# Fitting a nanobody to a PD-(D/E)XK endonuclease-like protein

A tryptophan on a strand, beside a helix bearing both greasy and basic side chains, marks this site on a PD-(D/E)XK endonuclease-like domain-containing protein from Peptostreptococcus. All structures and binding effects here are computed, not measured.

Target sequence: MIEKEILDYRLDKLIFSQNMLSAWKRSKKEFIDKYIRHIFWSDDSQLDRDYEQNMSYGRDFHLMCQRIFLGIDPIRSTSDYDKDLDRVKKIYRLYKNRYGQDVIFLPEHRIELKDRIQATYDLLVKVYENGELIRLDIWDWKTERKKIEKNYAENKMQTRVYMYVCKESIGSDLDYENIRMYYYQPAIDRQVMVDYSEDRHAANRNIIYSIIGEIRNLKLEDLREEV

Starting nanobody: QVQLQESGGGLVQAGGSLRLSCAASGRTFSDLDMGWYRQAPGKERELVATIAVAGNTEYADSVRGRFTIARDNAKNTVYLQMNSLNPEDTAVYYCNAEDFNPRPFKVTDYWGQGTQVTVSS

Predicted complex (target, then binder):
Amino acid sequence: MIEKEILDYRLDKLIFSQNMLSAWKRSKKEFIDKYIRHIFWSDDSQLDRDYEQNMSYGRDFHLMCQRIFLGIDPIRSTSDYDKDLDRVKKIYRLYKNRYGQDVIFLPEHRIELKDRIQATYDLLVKVYENGELIRLDIWDWKTERKKIEKNYAENKMQTRVYMYVCKESIGSDLDYENIRMYYYQPAIDRQVMVDYSEDRHAANRNIIYSIIGEIRNLKLEDLREEV
Amino acid sequence: QVQLQESGGGLVQAGGSLRLSCAASGRTFSDLDMGWYRQAPGKERELVATIAVAGNTEYADSVRGRFTIARDNAKNTVYLQMNSLNPEDTAVYYCNAEDFNPRPFKVTDYWGQGTQVTVSS
């Protein structure tokens, strides 16, 4: 049973991620169960860790991608996993060969805006020219084999949050066209690029803050609803 | 568009040497990253060596110290010098050219038809 003061406290402590906004859009009940009622789930975090361990292929893959972009060779085996990592390593090699010391890789990089919106990037690439930042490339590794279509990628909450947070932080002085996001599926060697613009940034801001506004207006009677 | 033609493959005894050549035509060779890949029967194509536009090289661990990649921009040609060959080096060797556009990030790969290298024991 949650009192108003506890609800207000928990809402005040939320740090909004693309997963959180997506959960709200799918189901208000799903959001409440996961993010409001489940602060006590620290004791149930064992189940969440068990699911992560049982889904370790995807996590191990992302850890190896992190190693690649730190300049450390991944652990190799004879599975398709190794071939997928070779494809990601090609991306690393292309950047390094072109830019040398003028590229900086930020694998597994977290940015939080002051109004509690955050993104954790699989990879953020900073490209410099004459000591000035000229481009930001966001990469997200997708281990699924189902083809990601460009229109779907453009409209994902992940894309909206990640590009918005990037522009509002590390990319604040860059023109919009110099910020791009790439979804890469190494299993099928498929790249989908999402460009950016002032219009897309404005749309992303409006969608993100509309959802945050709905979440912040959550009331006690909403917690008593079964739907 | 880039056309690639490999040569120099053949049969060689273990411990021997071969030099592969790949002649490129079509686009400005000096703007292309070049490489050699190989594919043994029943296996996937794997990277052997690369040489970037700036001359930076990279080698697969299995060939490091035995193979040397080089480019001659005046002749639009990339070479693979293969020394201390063993039967595990038996494969079709493919020349690769990478036309990398960094804005947006995009790479176009061009491939030769391949040349057979067979290393007998």

Numbering runs sequentially along each chain, without an antibody scheme. Each step mutates the template, meaning the best binder so far. CDR1, CDR2 and CDR3 are its binding loops.

## Step 1: R103F/F105H

In CDR3, R103 lies near the target's like-charged R135. F105 nestles among target I91, L94, Y95, W139 and Y182, with backbone hydrogen bonds to Y182 and Q191. Going by predicted binding, would I regret ordering R103F/F105H?

Result: Probably; it fares far worse, with no reliable pose. Polar histidine may suit this greasy pocket poorly, though the mutations are not separated.

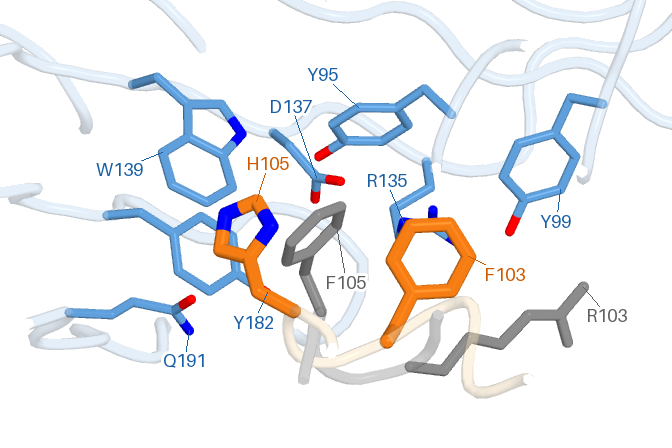
R103F/F105H overlaid on the template's pose, with old side chains gray, new ones orange, and target residues including R135 and W139 blue. In every panel, a dashed line is a polar contact in that particular model; the discussion ignores those that don't recur across predictions.

## Step 2: P102I

CDR3's P102 rests against target R98 and Y99 and has a backbone hydrogen bond to R135. Does P102I leave predicted binding unchanged?

Result: No, it falls sharply, and the binder's placement becomes uncertain. Proline may brace the loop as it sits in this template.

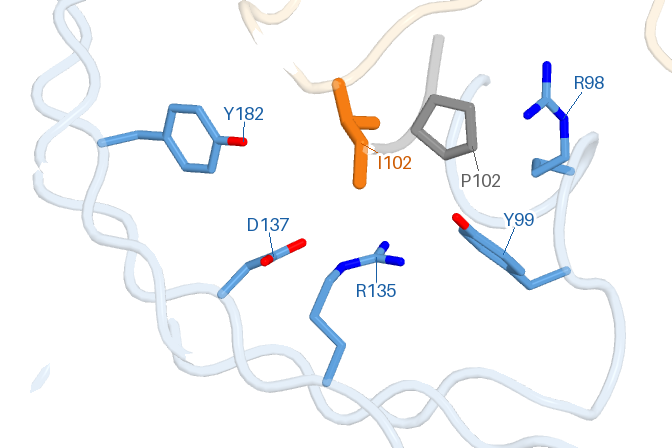
P102I beside target R98, Y99 and R135.

## Step 3: T50H/F105I

T50 in CDR2 grazes target R93, while binder F105 occupies the pocket by target W139. Does T50H/F105I make a better predicted binder?

Result: No, a much worse one, lacking a dependable pose. Branched isoleucine may substitute poorly for a flat ring, but the histidine could also contribute.

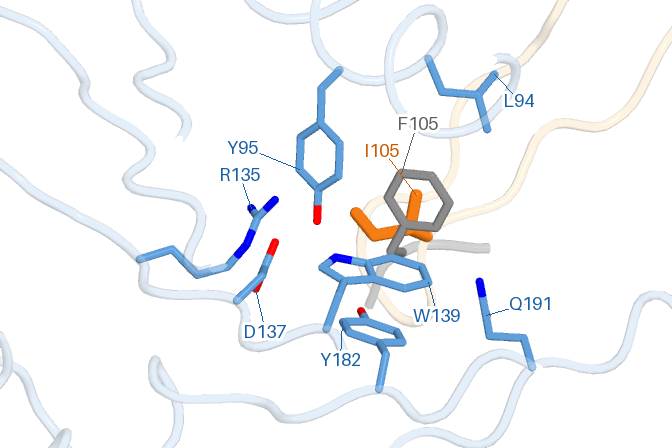
F105I among target L94, Y95 and W139.

## Step 4: E58D

E58 in CDR2 only brushes target R93. True or false: E58D strengthens predicted binding.

Result: True, it improves, and E58D enters the template. The shorter aspartate makes no lasting target contact, while binder T50 now leans on target R93, so the benefit may be indirect.

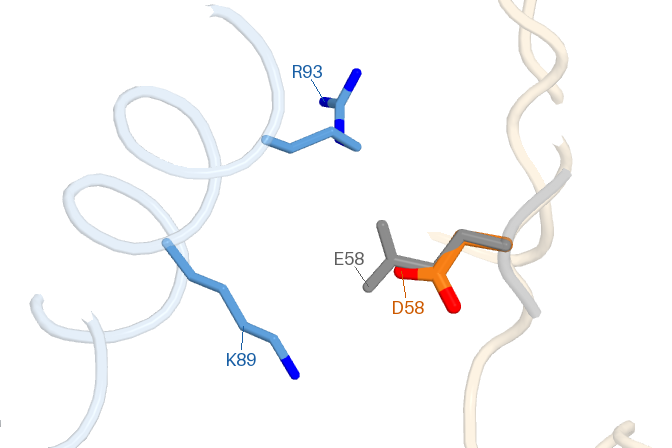
E58D with target K89 and R93.

## Step 5: A52S/F105S

A52 in CDR2 touches target N97, and binder F105 fills the aromatic pocket. What's the computed binding verdict on A52S/F105S?

Result: Strongly unfavorable, with no convincing pose. Small, polar serine probably leaves the pocket empty, although A52S may share the blame.

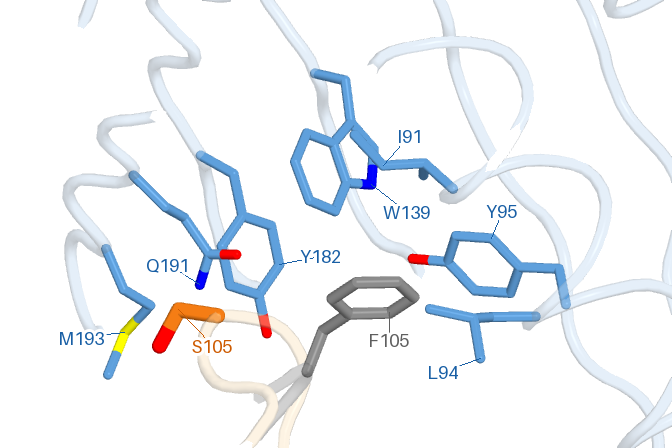
F105S overlaid on the template's pose, near target Y95, W139 and Y182.

## Step 6: P102L/F105P

Binder P102 lies against target R98 and Y99, and binder F105 against the pocket's aromatic lining. Is the P102L/F105P version expected to bind better than the template?

Result: No, it is predicted to be far poorer and cannot be placed reliably. Moving a proline may distort CDR3, on top of losing the phenyl ring.

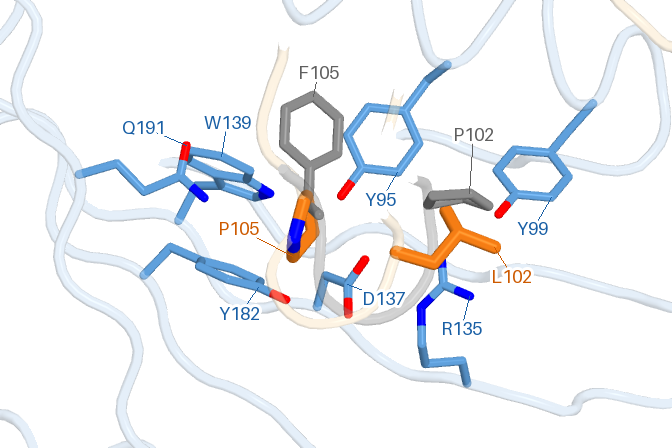
P102L/F105P with target Y95, Y99 and W139.

## Step 7: F100L/P104T

In CDR3, F100 contacts target L94 and R98, with a backbone hydrogen bond to the latter, and P104 contacts target R180 and M193. Would I regret ordering F100L/P104T?

Result: No, predicted binding improves, and both mutations carry forward. Binder L100 keeps the packing without the hydrogen bond, and T104 makes a backbone hydrogen bond to target Q191.

The pose shifts. Binder D33 meets target N97, binder V53 meets target R98, and binder A54 bonds to N97 backbone to backbone. The salt bridges from binder E44 and E98 to target K83 and K90 disappear, as does binder T50's contact with target R93. Removing a proline and trimming a ring may together let the loops reseat.

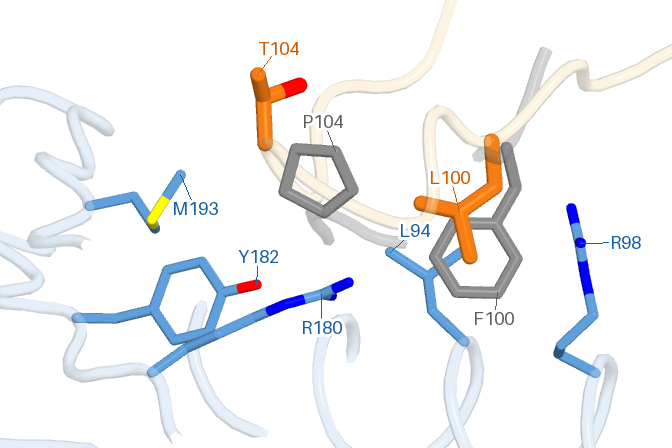
F100L/P104T with target L94, R98, R180 and M193.

## Step 8: D33I

D33 in CDR1 now sits against target N97. Does D33I leave modelled binding unchanged?

Result: No, it drops steeply. Isoleucine still touches N97, but binder A54 and N56 lose their hydrogen bonds to it. Binder D31 gains a salt bridge to target R98, and binder F105 trades target L94 for Y182. A greasy side chain seems to upset the polar network around the asparagine.

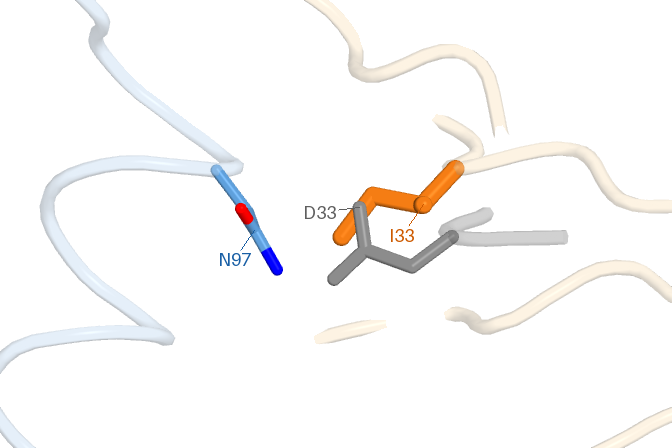
D33I beside target N97.

## Step 9: F105L

Binder F105 touches target L94, Y95 and W139, with a backbone hydrogen bond to Q191. Does F105L make a better predicted binder?

Result: No, a far worse one. Leucine reaches target Y95, W139 and Y182 but loses L94 and the Q191 bond. Binder R103 gains contact with target R180, while binder D33 stops packing against target N97. This lone mutation suggests that the pocket needs phenylalanine's shape as well as its greasiness.

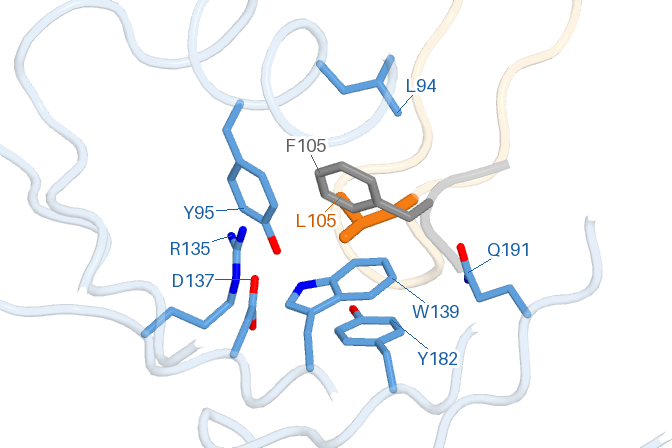
F105L among target L94, Y95, W139 and Y182.

## Step 10: A54R/E98D

A54 in CDR2 shares a backbone hydrogen bond with target N97, and E98 in CDR3 forms a salt bridge with target R93. True or false: A54R/E98D strengthens predicted binding.

Result: False; it weakens greatly. Both links vanish, and the new arginine lies against target R98 and Y99. Binder D33, V53 and L100 also lose packing. Either mutation could be responsible.

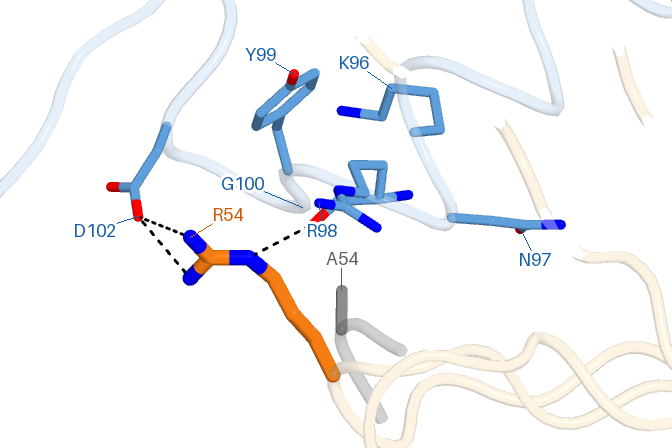
A54R near target N97, R98 and Y99.

## Step 11: E98D

The template's E98 still pairs with target R93. What's the computed binding verdict on E98D alone?

Result: Unfavorable, by a wide margin. Aspartate keeps the charge but holds no stable contact, probably because it is one carbon too short. Binder D33 loses its packing against target N97, and binder F105 gains target Y182 but loses its Q191 bond.

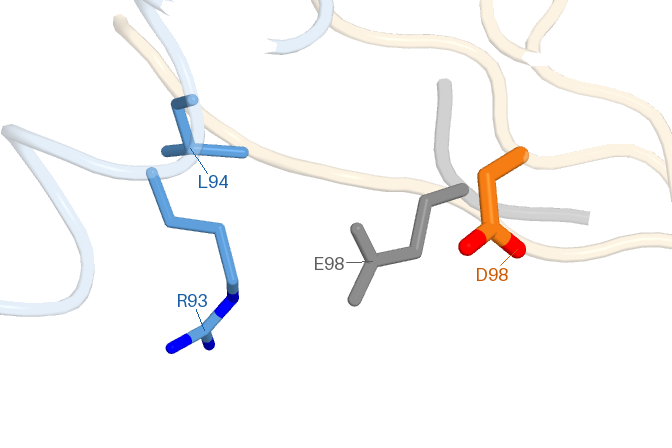
E98D with target R93 and L94.

## Step 12: P102I/V107T

In CDR3, P102 now has a backbone hydrogen bond to target R180, and V107 touches target L94. Is the P102I/V107T version expected to bind better than the template?

Result: Yes, it is the better predicted binder and becomes the template. Isoleucine keeps the R180 bond, threonine keeps L94 and adds a hydrogen bond to target K90, and binder K106 settles against target Q191. Threonine's valine-like shape and added hydroxyl plausibly help, though neither mutation is isolated here. P102I fares badly in step 2, so the shifted pose or its partner mutation may accommodate it.

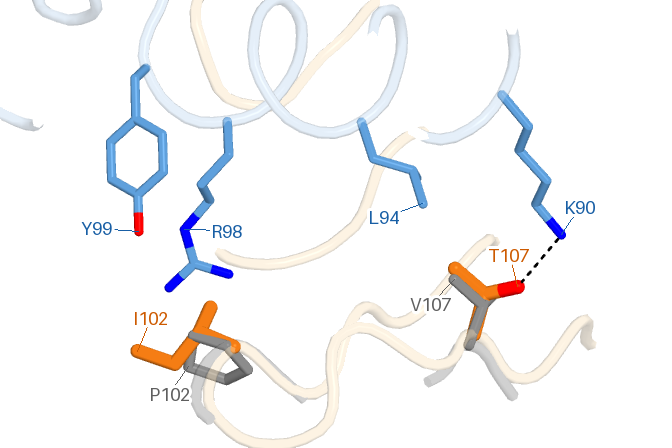
P102I/V107T with target K90, L94 and R98.

## Step 13: D33N/I102F

Binder D33 touches and hydrogen-bonds to target N97, while binder I102 has its backbone bond to target R180. Would I regret ordering D33N/I102F?

Result: Probably; predicted binding is much worse. Binder N33 only skims target L94 and N97. F102 keeps its bond, adds another backbone bond to target Y182 and contacts target R98. The looser hold on N97 may outweigh these gains, or the bulky ring may carry its own cost.

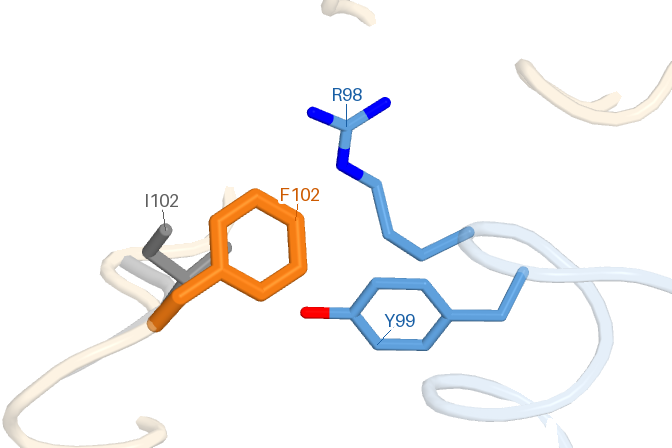
I102F beside target R98 and Y99.

## Step 14: I102P/T104P

Binder I102 bonds to target R180, and binder T104 lightly contacts target Y182 and Q191. Does restoring both starting prolines, I102P/T104P, leave predicted binding unchanged?

Result: No, it falls heavily, and no trustworthy pose emerges. Prolines restrict the backbone and lack an amide hydrogen, which may conflict with the loop's present arrangement.

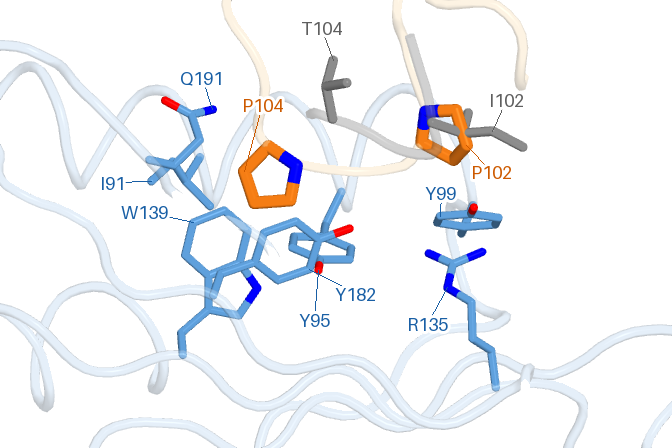
I102P/T104P overlaid on the template's pose, near target Y99, Y182 and Q191.

## Step 15: K106P

K106 in CDR3 rests on target Q191. Does K106P make a better predicted binder?

Result: No, a much worse one, with no clear placement. Proline may bend the backbone right beside the pocket-filling phenylalanine.

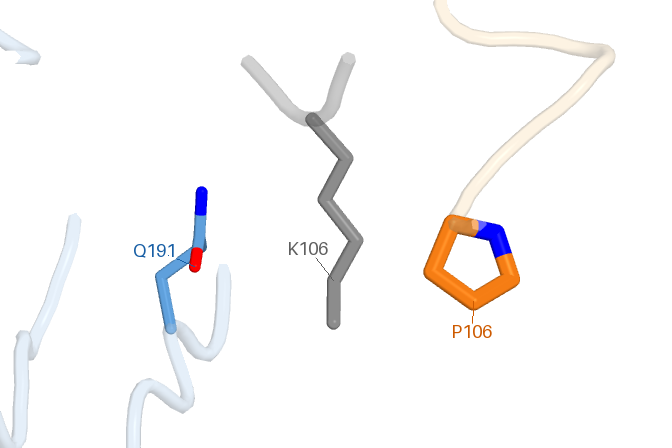
K106P overlaid on the template's pose, beside target Q191.

## Step 16: T104D

Binder T104 makes only glancing contact with target Y182 and Q191. True or false: T104D strengthens predicted binding.

Result: False; it is essentially unchanged, and the template keeps threonine. Aspartate makes a backbone hydrogen bond to target Q191, suggesting that neither small polar side chain contributes much itself.

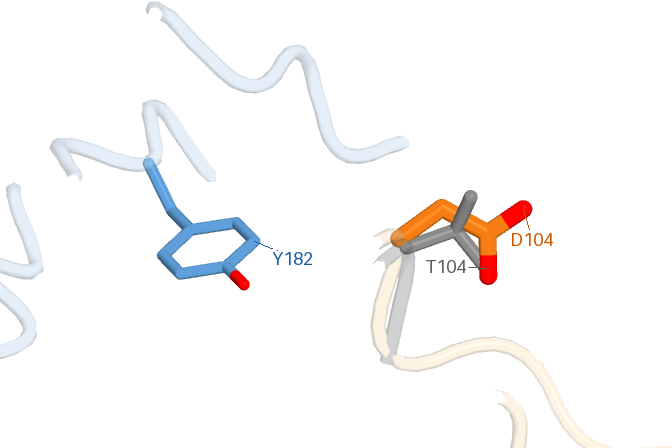
T104D beside target Y182.

## Step 17: A52L/F105Y

Binder A52 touches target N97. Binder F105 contacts target I91, L94, Y95, W139 and Y182, with a backbone bond to Q191. What's the computed binding verdict on A52L/F105Y?

Result: Strongly unfavorable. Tyrosine hydrogen-bonds to target R135 and D137 but loses I91, L94 and Q191. Binder L52 still touches target N97, yet binder D33 loses its packing there, and A54 and N56 their hydrogen bonds. Binder L100 gains target R98. Leucine may crowd the asparagine, the hydroxyl may displace the ring, or both.

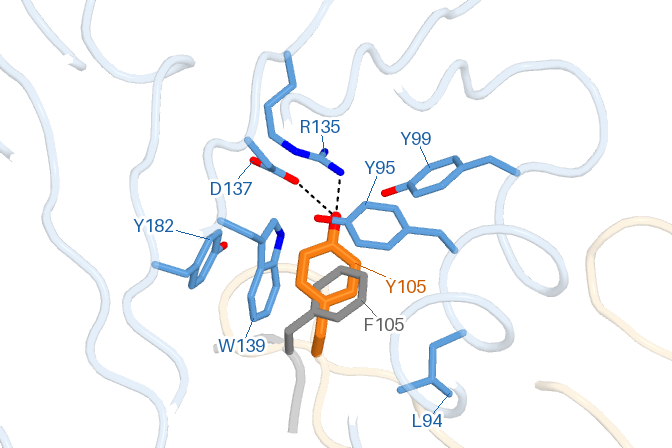
F105Y among target Y95, R135, D137 and W139.

## What this target wants

The best design comes from step 12, carries E58D/F100L/P102I/P104T/V107T, and is predicted to bind far better than the start, with a confidently modelled interface.

Final nanobody: QVQLQESGGGLVQAGGSLRLSCAASGRTFSDLDMGWYRQAPGKERELVATIAVAGNTDYADSVRGRFTIARDNAKNTVYLQMNSLNPEDTAVYYCNAEDLNIRTFKTTDYWGQGTQVTVSS

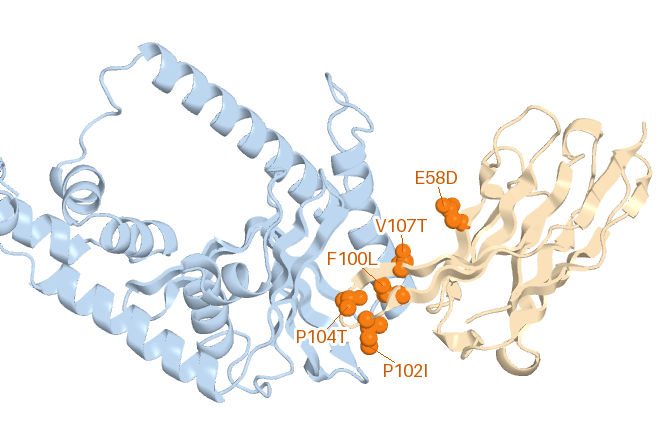
The final complex, with the target pale blue, the binder pale orange and side chains that differ from the start as orange spheres.

The predictions favor phenylalanine at binder position 105, seated among target I91, L94, Y95, W139 and Y182. Binder I102, R103 and F105 make backbone hydrogen bonds to target strand residues R180, Y182 and Q191, while position 104 accepts threonine or aspartate.

Along the target helix, they favor a long acid at binder 98 for R93, leucine at 100 for L94, and threonine at 107 for K90 and L94. Target N97 appears best served by the small or polar binder residues D33, A52, A54 and N56. Aspartate is preferred to glutamate at binder 58, without a direct contact to explain it.

They argue against replacing binder F105 or D33, shortening E98, or putting prolines into the final CDR3 at 106 or at 102 and 104 together. Bulk at binder 52 or 54 also looks risky, though that evidence comes only from paired mutations.